# Reading the interface between a nanobody and GhoS

Let's begin with the surface our nanobody covers: a patch of beta strands, the loops beside them and a little of one helix. It offers charged side chains, nonpolar ones and exposed backbone. It belongs to GhoS from Pluralibacter, the endoribonuclease antitoxin of a type V toxin-antitoxin system.

Here is the target: MRHKHLGVFIITFAYPEALNEVHDKLTPLLLQYHFATVVADGHGVARPLPKDTWAIASFMSLSELTVFIKKIITIIPNFQPEIRVMTRDDYFSQAFSSQA

And here is our starting binder: DVQLVESGGGLVQPGGSLRLSCAASGFTFSIYRMGWFRQAPGKEREFIGAISYNGDKTYYAVSEKGRFTISRDNSKNTLYLQMNSLRPEDTAVYYCAAASQRHLGMSSPSSYNYWGQGTLVTVSS

Predicted structure:
Amino acid sequence: MRHKHLGVFIITFAYPEALNEVHDKLTPLLLQYHFATVVADGHGVARPLPKDTWAIASFMSLSELTVFIKKIITIIPNFQPEIRVMTRDDYFSQAFSSQA
Amino acid sequence: DVQLVESGGGLVQPGGSLRLSCAASGFTFSIYRMGWFRQAPGKEREFIGAISYNGDKTYYAVSEKGRFTISRDNSKNTLYLQMNSLRPEDTAVYYCAAASQRHLGMSSPSSYNYWGQGTLVTVSS
């Protein structure tokens, strides 16, 4: 087992617009767990993230972080979003390459 | 090139059932959220529902909950819509649509970057 490394991850939450009221509950929850709405890209440039897109630095693996996020959002009733967790590099790379 | 091709439309009597398919090619189907929309003559395109990229969650317009079921088979690059208890009001052209991970809305047509040509469903006695 290698030593754990601090990684930077991007998390997206997708949900029907009828659930937009949950945003008022999601934002303070994620801020309390040190999720951010701005992230440095691979060149060190600060990038504001779109609505319902968050960043976090963590020692967890991608799968561990996904389980953690699913657990903490259970406090918000009737909220079952599509959750995607990506490395920062994949997020910025996939957005450009997947549209080619 | 990206293609989404709907099939399975046709004429059906009220109370009947149809299963629509949407065959995808030209992109990595398994990383796209998929949606179904319909458009009746003279009306705006209406959201029916969506299914997450891996199929673990489905989302339906409130009015269609209980009659329609969305599923996907990522090994076959195919999206499905099962429609039961059809009514004349369900007469429309039905479209499948695909959204990348950067398109986070679900119920708006503008949240989807690829569209099929549509398949006509007519519900008439």
């Amino acid at each position: 087992m290698r030593h754990k490394h601090l990684g930077v991850f991007i998390i997206t939450f997708a949900y029907p617009e009828a659930l937009n009221e949950v945003h008022d509950k999601l934002t303070p929850l994620l801020l309390q767990y040190h999720f951010a709405t701005v992230v440095a890209d691979g060149h060190g440039v600060a990038r504001p993230l779109p609505k319902d897109t968050w960043a976090i630095a963590s020692f967890m693996s991608l799968s561990e972080l996904t389980v953690f996020i699913k657990k903490i959002i259970t406090i918000i009733p009737n909220f079952q979003p599509e959750i995607r967790v990506m490395t920062r590099d994949d997020y910025f790379s996939q957005a450009f390459s997947s549209q080619a | 090139d990206v293609q989404l091709v709907e099939s399975g439309g046709g004429l059906v009597q009220p109370g009947g059932s149809l299963r629509l398919s949407c065959a995808a090619s030209g992109f990595t189907f398994s990383i796209y959220r998929m949606g179904w929309f319909r458009q009746a003559p003279g009306k705006e395109r209406e959201f029916i529902g969506a299914i997450s990229y891996n199929g673990d969650k489905t989302y339906y317009a409130v009015s269609e909950k209980g009659r329609f079921t969305i599923s996907r088979d990522n090994s076959k690059n195919t999206l499905y819509l099962q429609m039961n208890s059809l009514r004349p009001e369900d007469t429309a052209v039905y479209y499948c649509a695909a959204a990348s991970q950067r398109h986070l809305g679900m119920s708006s047509p503008s949240s989807y970057n690829y569209w099929g040509q549509g398949t006509l469903v007519t519900v008439s006695s």

Every structure and binding effect we discuss is predicted by computation, and none is measured. Numbering runs sequentially along each chain, without an antibody scheme.

At the start, the binder's CDR1 meets target E82 and R84, while CDR2 contacts those two along with P16 and Q80. CDR3 spreads from target E17 across the strands to Y91 and beyond. Each step is compared with the template, our best design so far.

## 1. R102F

R102F, when placed in the template, shifts predicted binding very unfavorably. This CDR3 arginine lies against target Y91 and A95, hydrogen bonding to both the side chain and backbone of Y91. Phenylalanine's ring cannot make those bonds, which may matter, but the variant has no reliable placement to inspect. We keep arginine.

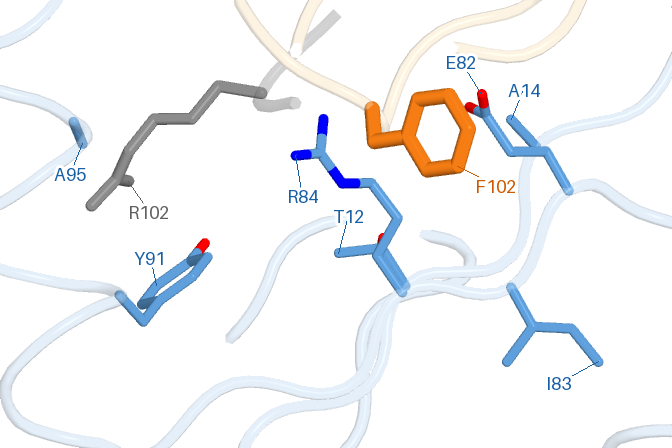
R102F is overlaid on the earlier pose, with the old side chain gray, the new one orange, and target residues including Y91 and A95 blue. The close-ups each come from a single predicted structure, whose polar contacts are dashed; the text goes by what most predictions agree on, which may be fewer bonds.

## 2. S107T

Under S107T, the interface is predicted to become stronger. In CDR3, serine hydrogen bonds to target E17 through both backbone and side chain. Threonine preserves those bonds and also rests against target P16. Its extra methyl group plausibly adds packing at no cost to the hydroxyl. T107 joins the template.

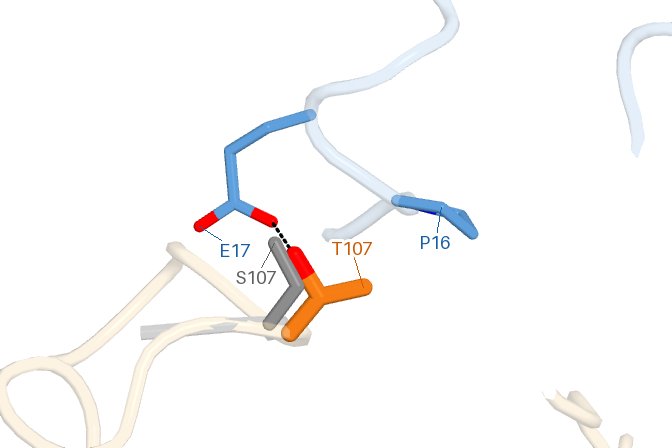
S107T appears beside target P16 and E17.

## 3. S111R

With S111R, the modelled association seems to hold. This CDR3 serine only grazes target E17, whereas arginine reaches it and forms a salt bridge. Why no benefit? Perhaps the attraction just repays the cost of shedding water and restraining a long side chain. The template is unchanged.

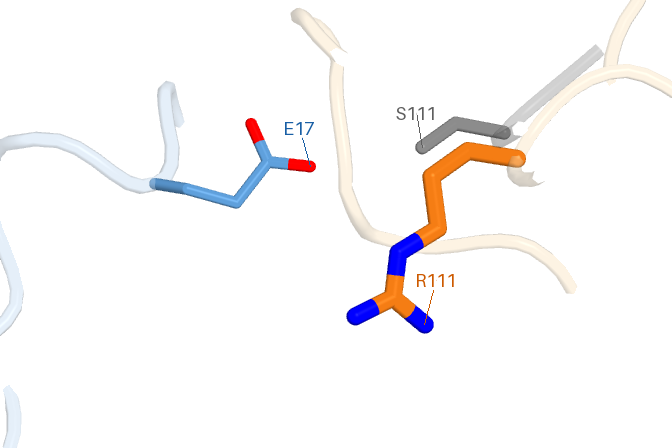
S111R is shown with target E17.

## 4. Y53K and R102Y

Y53K and R102Y, placed together in the template, shift predicted binding sharply for the worse. In CDR2, Y53 lies against target E82 and R84, with a backbone hydrogen bond to E82. In CDR3, R102 contacts target Y91 and A95. The variant finds no convincing position. Lysine might sit poorly near the positive R84, but we cannot separate the mutations, and we keep neither.

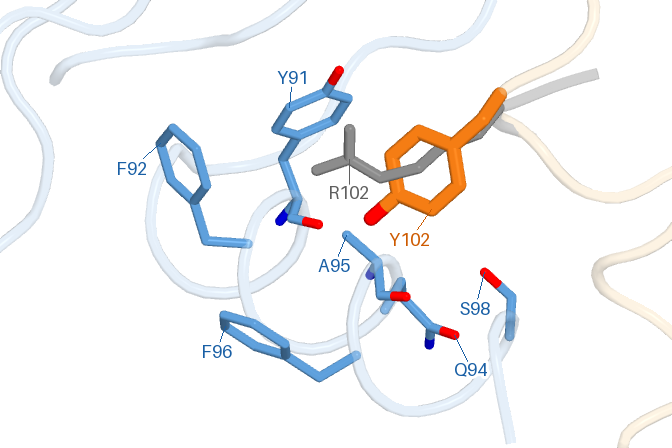
R102Y is overlaid on the earlier pose near target Y91, Q94 and A95.

## 5. L104T

Under L104T, we expect a stronger interface. Leucine, in CDR3, touches target T12, A14 and D52. Threonine touches T12, F13 and D52, and hydrogen bonds to the backbone of target K51. Nearby, binder Q101 gains hydrogen bonds to target T12 and R84. A small polar residue apparently helps the loop settle here, and we carry T104 forward.

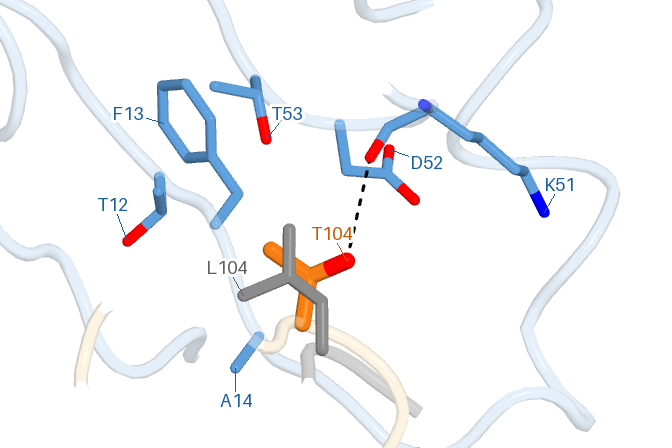
L104T sits among target T12, F13, A14, K51 and D52.

## 6. S108M

With S108M, the computed association seems to deteriorate badly. This CDR3 serine has only a glancing contact with target E17, yet the methionine variant cannot be placed with any certainty. The contacts don't explain so large a loss, though extra bulk might disturb the loop. Serine stays.

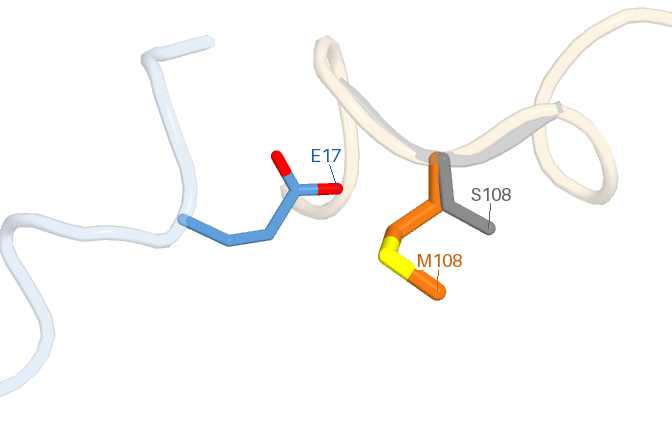
S108M is overlaid on the earlier pose beside target E17.

## 7. G105H

Placing G105H in the template shifts predicted binding unfavorably. Glycine, in CDR3, scarcely reaches target E17. Histidine leans against it, and binder T104 picks up target A14. So added contact can accompany a poorer design, perhaps here because the loop needs glycine's backbone freedom. We keep glycine.

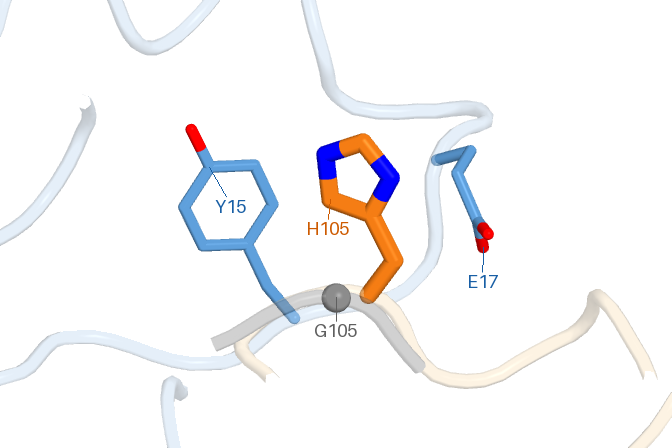
G105H appears with target Y15 and E17.

## 8. K57W and R102W

Under K57W and R102W, the predicted interface becomes neither appreciably stronger nor weaker. In CDR2, K57 touches target Q80 and P81; tryptophan hydrogen bonds to their backbones and lies against P81 and E82. In CDR3, R102 currently touches target Y91, Q94 and A95; tryptophan touches Y91 and S93 and bonds to the Y91 backbone.

Meanwhile, binder R33 and Y53 lose their packing against target E82, and Y53 loses its hydrogen bond there. Gains and losses may cancel. Neither mutation is retained.

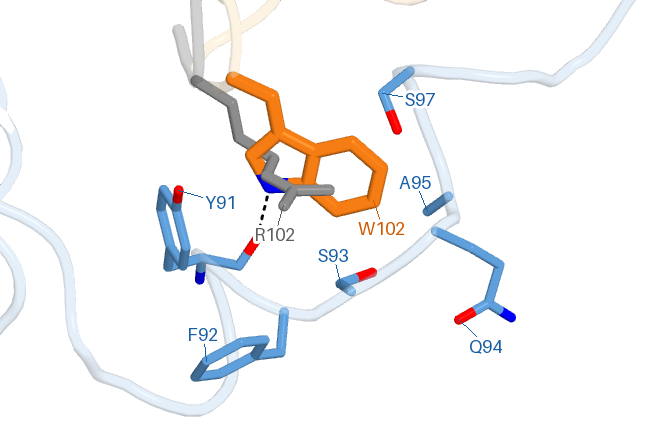
R102W is shown near target Y91, S93, Q94 and A95.

## 9. S100L

With S100L, the modelled association seems to deteriorate severely. This CDR3 serine merely brushes target Q94, and leucine leaves us without a trustworthy arrangement of the complex. With so little direct contact to lose, crowding within the loop is one possible cause. The template keeps serine.

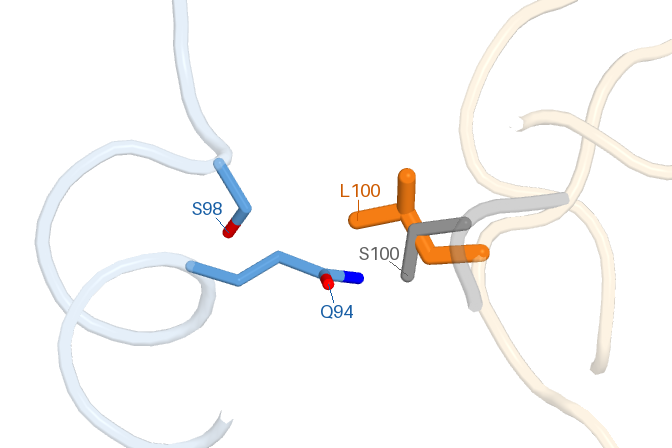
S100L is overlaid on the earlier pose near target Q94 and S98.

## 10. K57L

K57L, when placed in the template, favorably shifts predicted binding. The CDR2 lysine rests on target Q80 and P81, and leucine on Q80 alone, so the contacts offer no clear reason. A less flexible, uncharged side chain may simply cost less to hold against this loop. L57 enters the template.

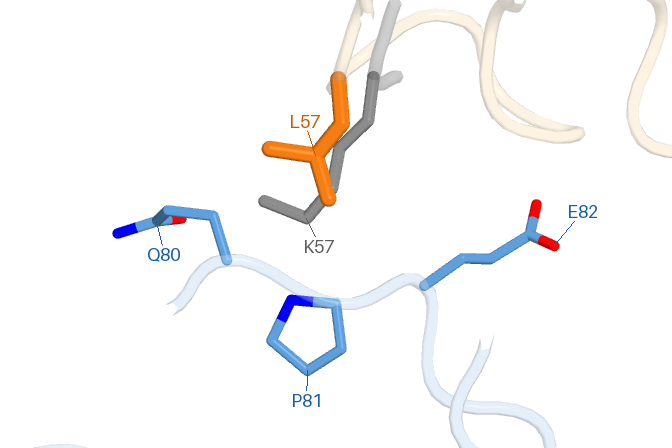
K57L appears beside target Q80, P81 and E82.

## 11. T104I

Under T104I, the interface is expected to weaken. Isoleucine preserves this CDR3 position's packing against target T12, F13 and D52, and touches K51, but loses the hydrogen bond to the K51 backbone. Both leucine and isoleucine trail threonine, which points to the hydroxyl as the useful feature. T104 stays.

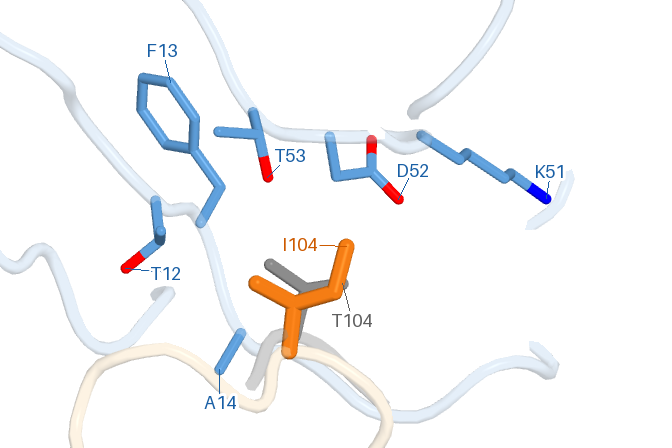
T104I sits among target T12, F13, K51 and D52.

## 12. M106F

With M106F, the computed association seems to deteriorate greatly. Both residues lie along target A14, Y15 and P16, with a backbone hydrogen bond to E17. Elsewhere, binder T104 gains a backbone bond to target Y15, and binder L57 loses target Q80. That hardly accounts for the size of the loss; flexible methionine may fit this CDR3 site better than a rigid ring. We keep it.

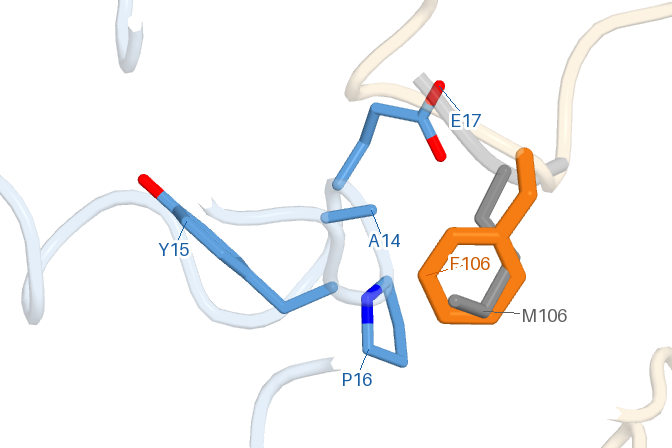
M106F is shown against target A14, Y15, P16 and E17.

## 13. Q101P and S111R

Q101P and S111R, placed together in CDR3, shift predicted binding favorably. Proline gives up glutamine's hydrogen bond to target R84, keeps the backbone bond to T12, and extends the packing on R84 and M86 to F96. R111 makes a salt bridge with target E17, which serine hardly reaches, and binder T104 gains a backbone bond to target Y15.

S111R alone is neutral in an earlier template, so we may suspect that proline helps, perhaps by stiffening the loop. But Q101P is not tested alone. Both mutations go forward.

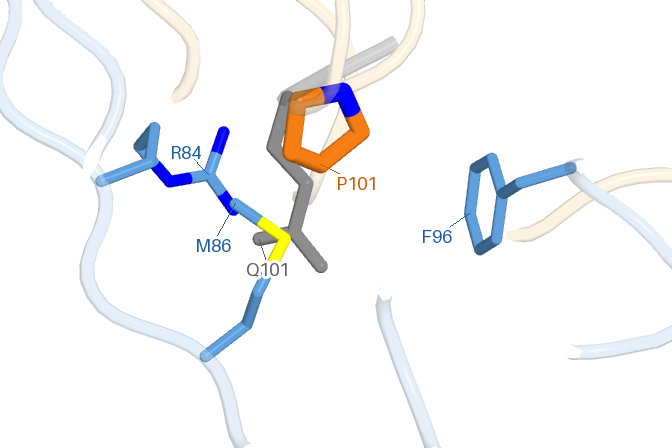
Q101P appears with target R84, M86 and F96.

## 14. S100R

Under S100R, the predicted interface becomes weaker. Serine has no persistent target contact here, and arginine only skims target S97. The cost seems to fall elsewhere in CDR3: P101 loses its hydrogen bond to target T12, R102 its bond to the Y91 backbone, and R111 its salt bridge with E17. As with leucine, bulk may displace the loop. Serine remains.

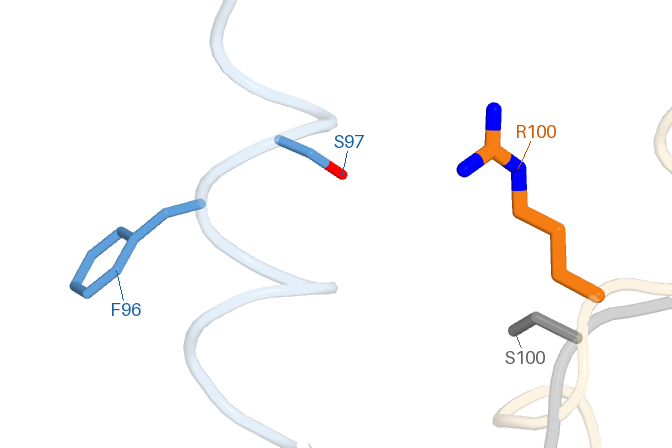
S100R is shown near target F96 and S97.

## 15. Y59R

With Y59R, the modelled association seems to become far poorer. This CDR2 tyrosine rests on target P16 and hydrogen bonds to the backbones of Q80 and E82, linking separate stretches of the target. With arginine, the binder sits differently, and the new residue touches target F96 and bonds to its backbone. Tyrosine probably helps fix the orientation, and we retain it.

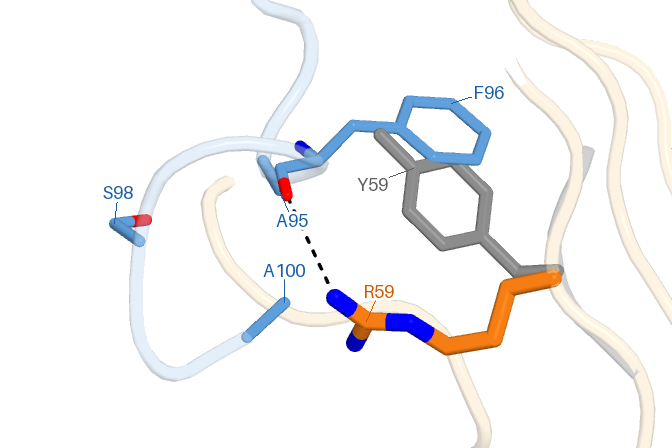
Y59R appears near target A95 and F96, with the old binder overlaid on the new pose.

## 16. R33Q

Putting R33Q into the template shifts predicted binding very unfavorably. The CDR1 arginine lies against target E82 and forms a salt bridge with it. Glutamine, shorter and neutral, makes no lasting target contact, and the binder adopts another pose. We can infer that the charge pair acts as an anchor. R33 stays.

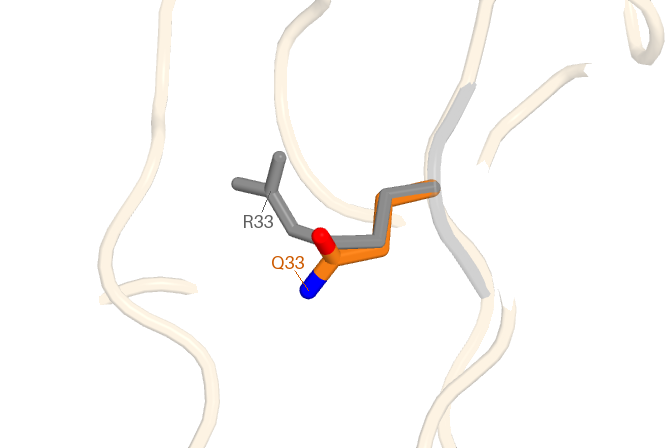
R33Q is shown with the old binder overlaid on the new pose and no target residue near enough to draw.

## 17. I31S and M106F

Under I31S and M106F, we expect a weaker interface. In CDR1, serine preserves isoleucine's backbone hydrogen bond to target R84. In CDR3, phenylalanine preserves methionine's contacts from target A14 through E17. The contacts leave the loss unexplained. Step 12 makes M106F the likelier cause, while the effect of I31S alone is unknown. We take neither.

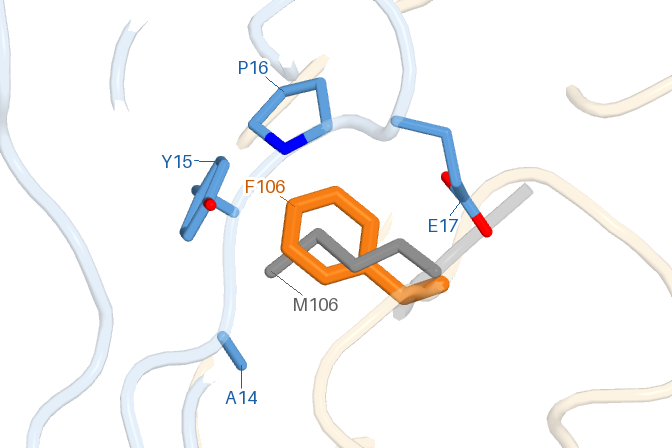
M106F appears beside target A14, Y15, P16 and E17.

## 18. P101Y

With P101Y, the computed association seems to deteriorate. Tyrosine keeps proline's packing against target R84, M86 and F96, and adds contact with Y91, including a hydrogen bond to its backbone. However, the backbone bond to target T12 disappears, and binder T104 trades T12 for A14. The larger residue may draw CDR3 away from T12. Proline stays.

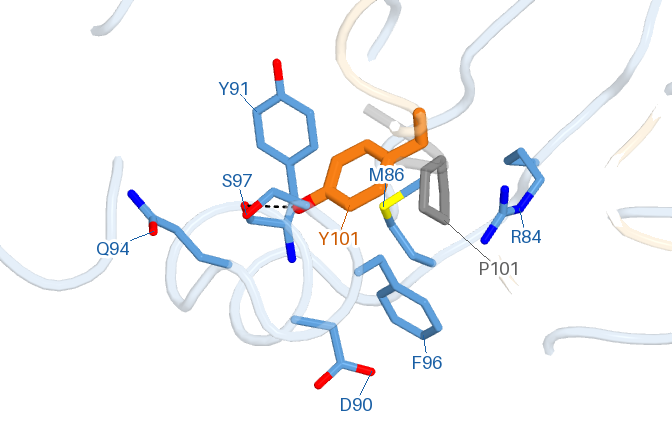
P101Y sits among target R84, M86, Y91 and F96.

## What this target wants from a binder

The best design of the series carries K57L, Q101P, L104T, S107T and S111R, and its predicted binding is far better than that of the start, with a confidently modelled interface.

Here is its sequence: DVQLVESGGGLVQPGGSLRLSCAASGFTFSIYRMGWFRQAPGKEREFIGAISYNGDLTYYAVSEKGRFTISRDNSKNTLYLQMNSLRPEDTAVYYCAAASPRHTGMTSPSRYNYWGQGTLVTVSS

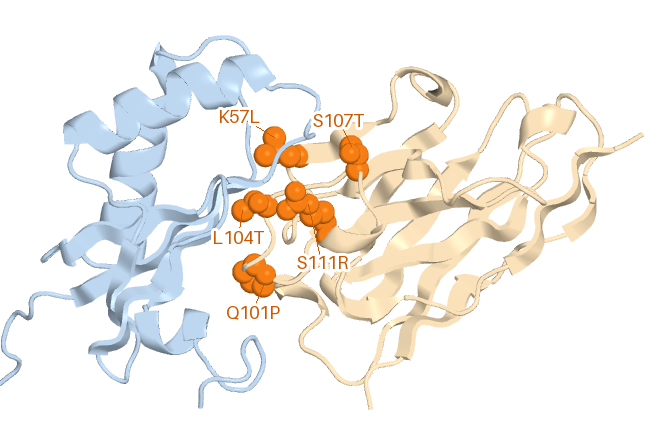
The whole complex shows the target in pale blue and the binder in pale orange, with side chains that differ from the start as orange spheres.

In CDR1 and CDR2, the predictions favor arginine at binder position 33 to pair with target E82, and tyrosine at 59 to bridge target P16 and the backbone at Q80 and E82. Leucine suits position 57, against target Q80. Binder I31, S52 and Y53 complete the contacts around target E82 and R84, although their individual preferences remain unresolved.

In CDR3, they favor threonine at 104, bonding to the target's K51 backbone, flexible methionine at 106, along target A14 to P16, and threonine at 107, against P16 and E17. Proline at 101, on target R84, M86 and F96, is favored in combination with arginine at 111, facing E17. Arginine at 102 engages target Y91; phenylalanine fares badly there, while tryptophan breaks even alongside K57W.

The predictions argue against replacing binder R33 or Y59, against purely nonpolar side chains at 104, and against aromatic rings at 101 and 106. They also favor keeping S100, G105 and S108 small. These binder residues hardly meet the target, yet every larger replacement tried lowers predicted binding.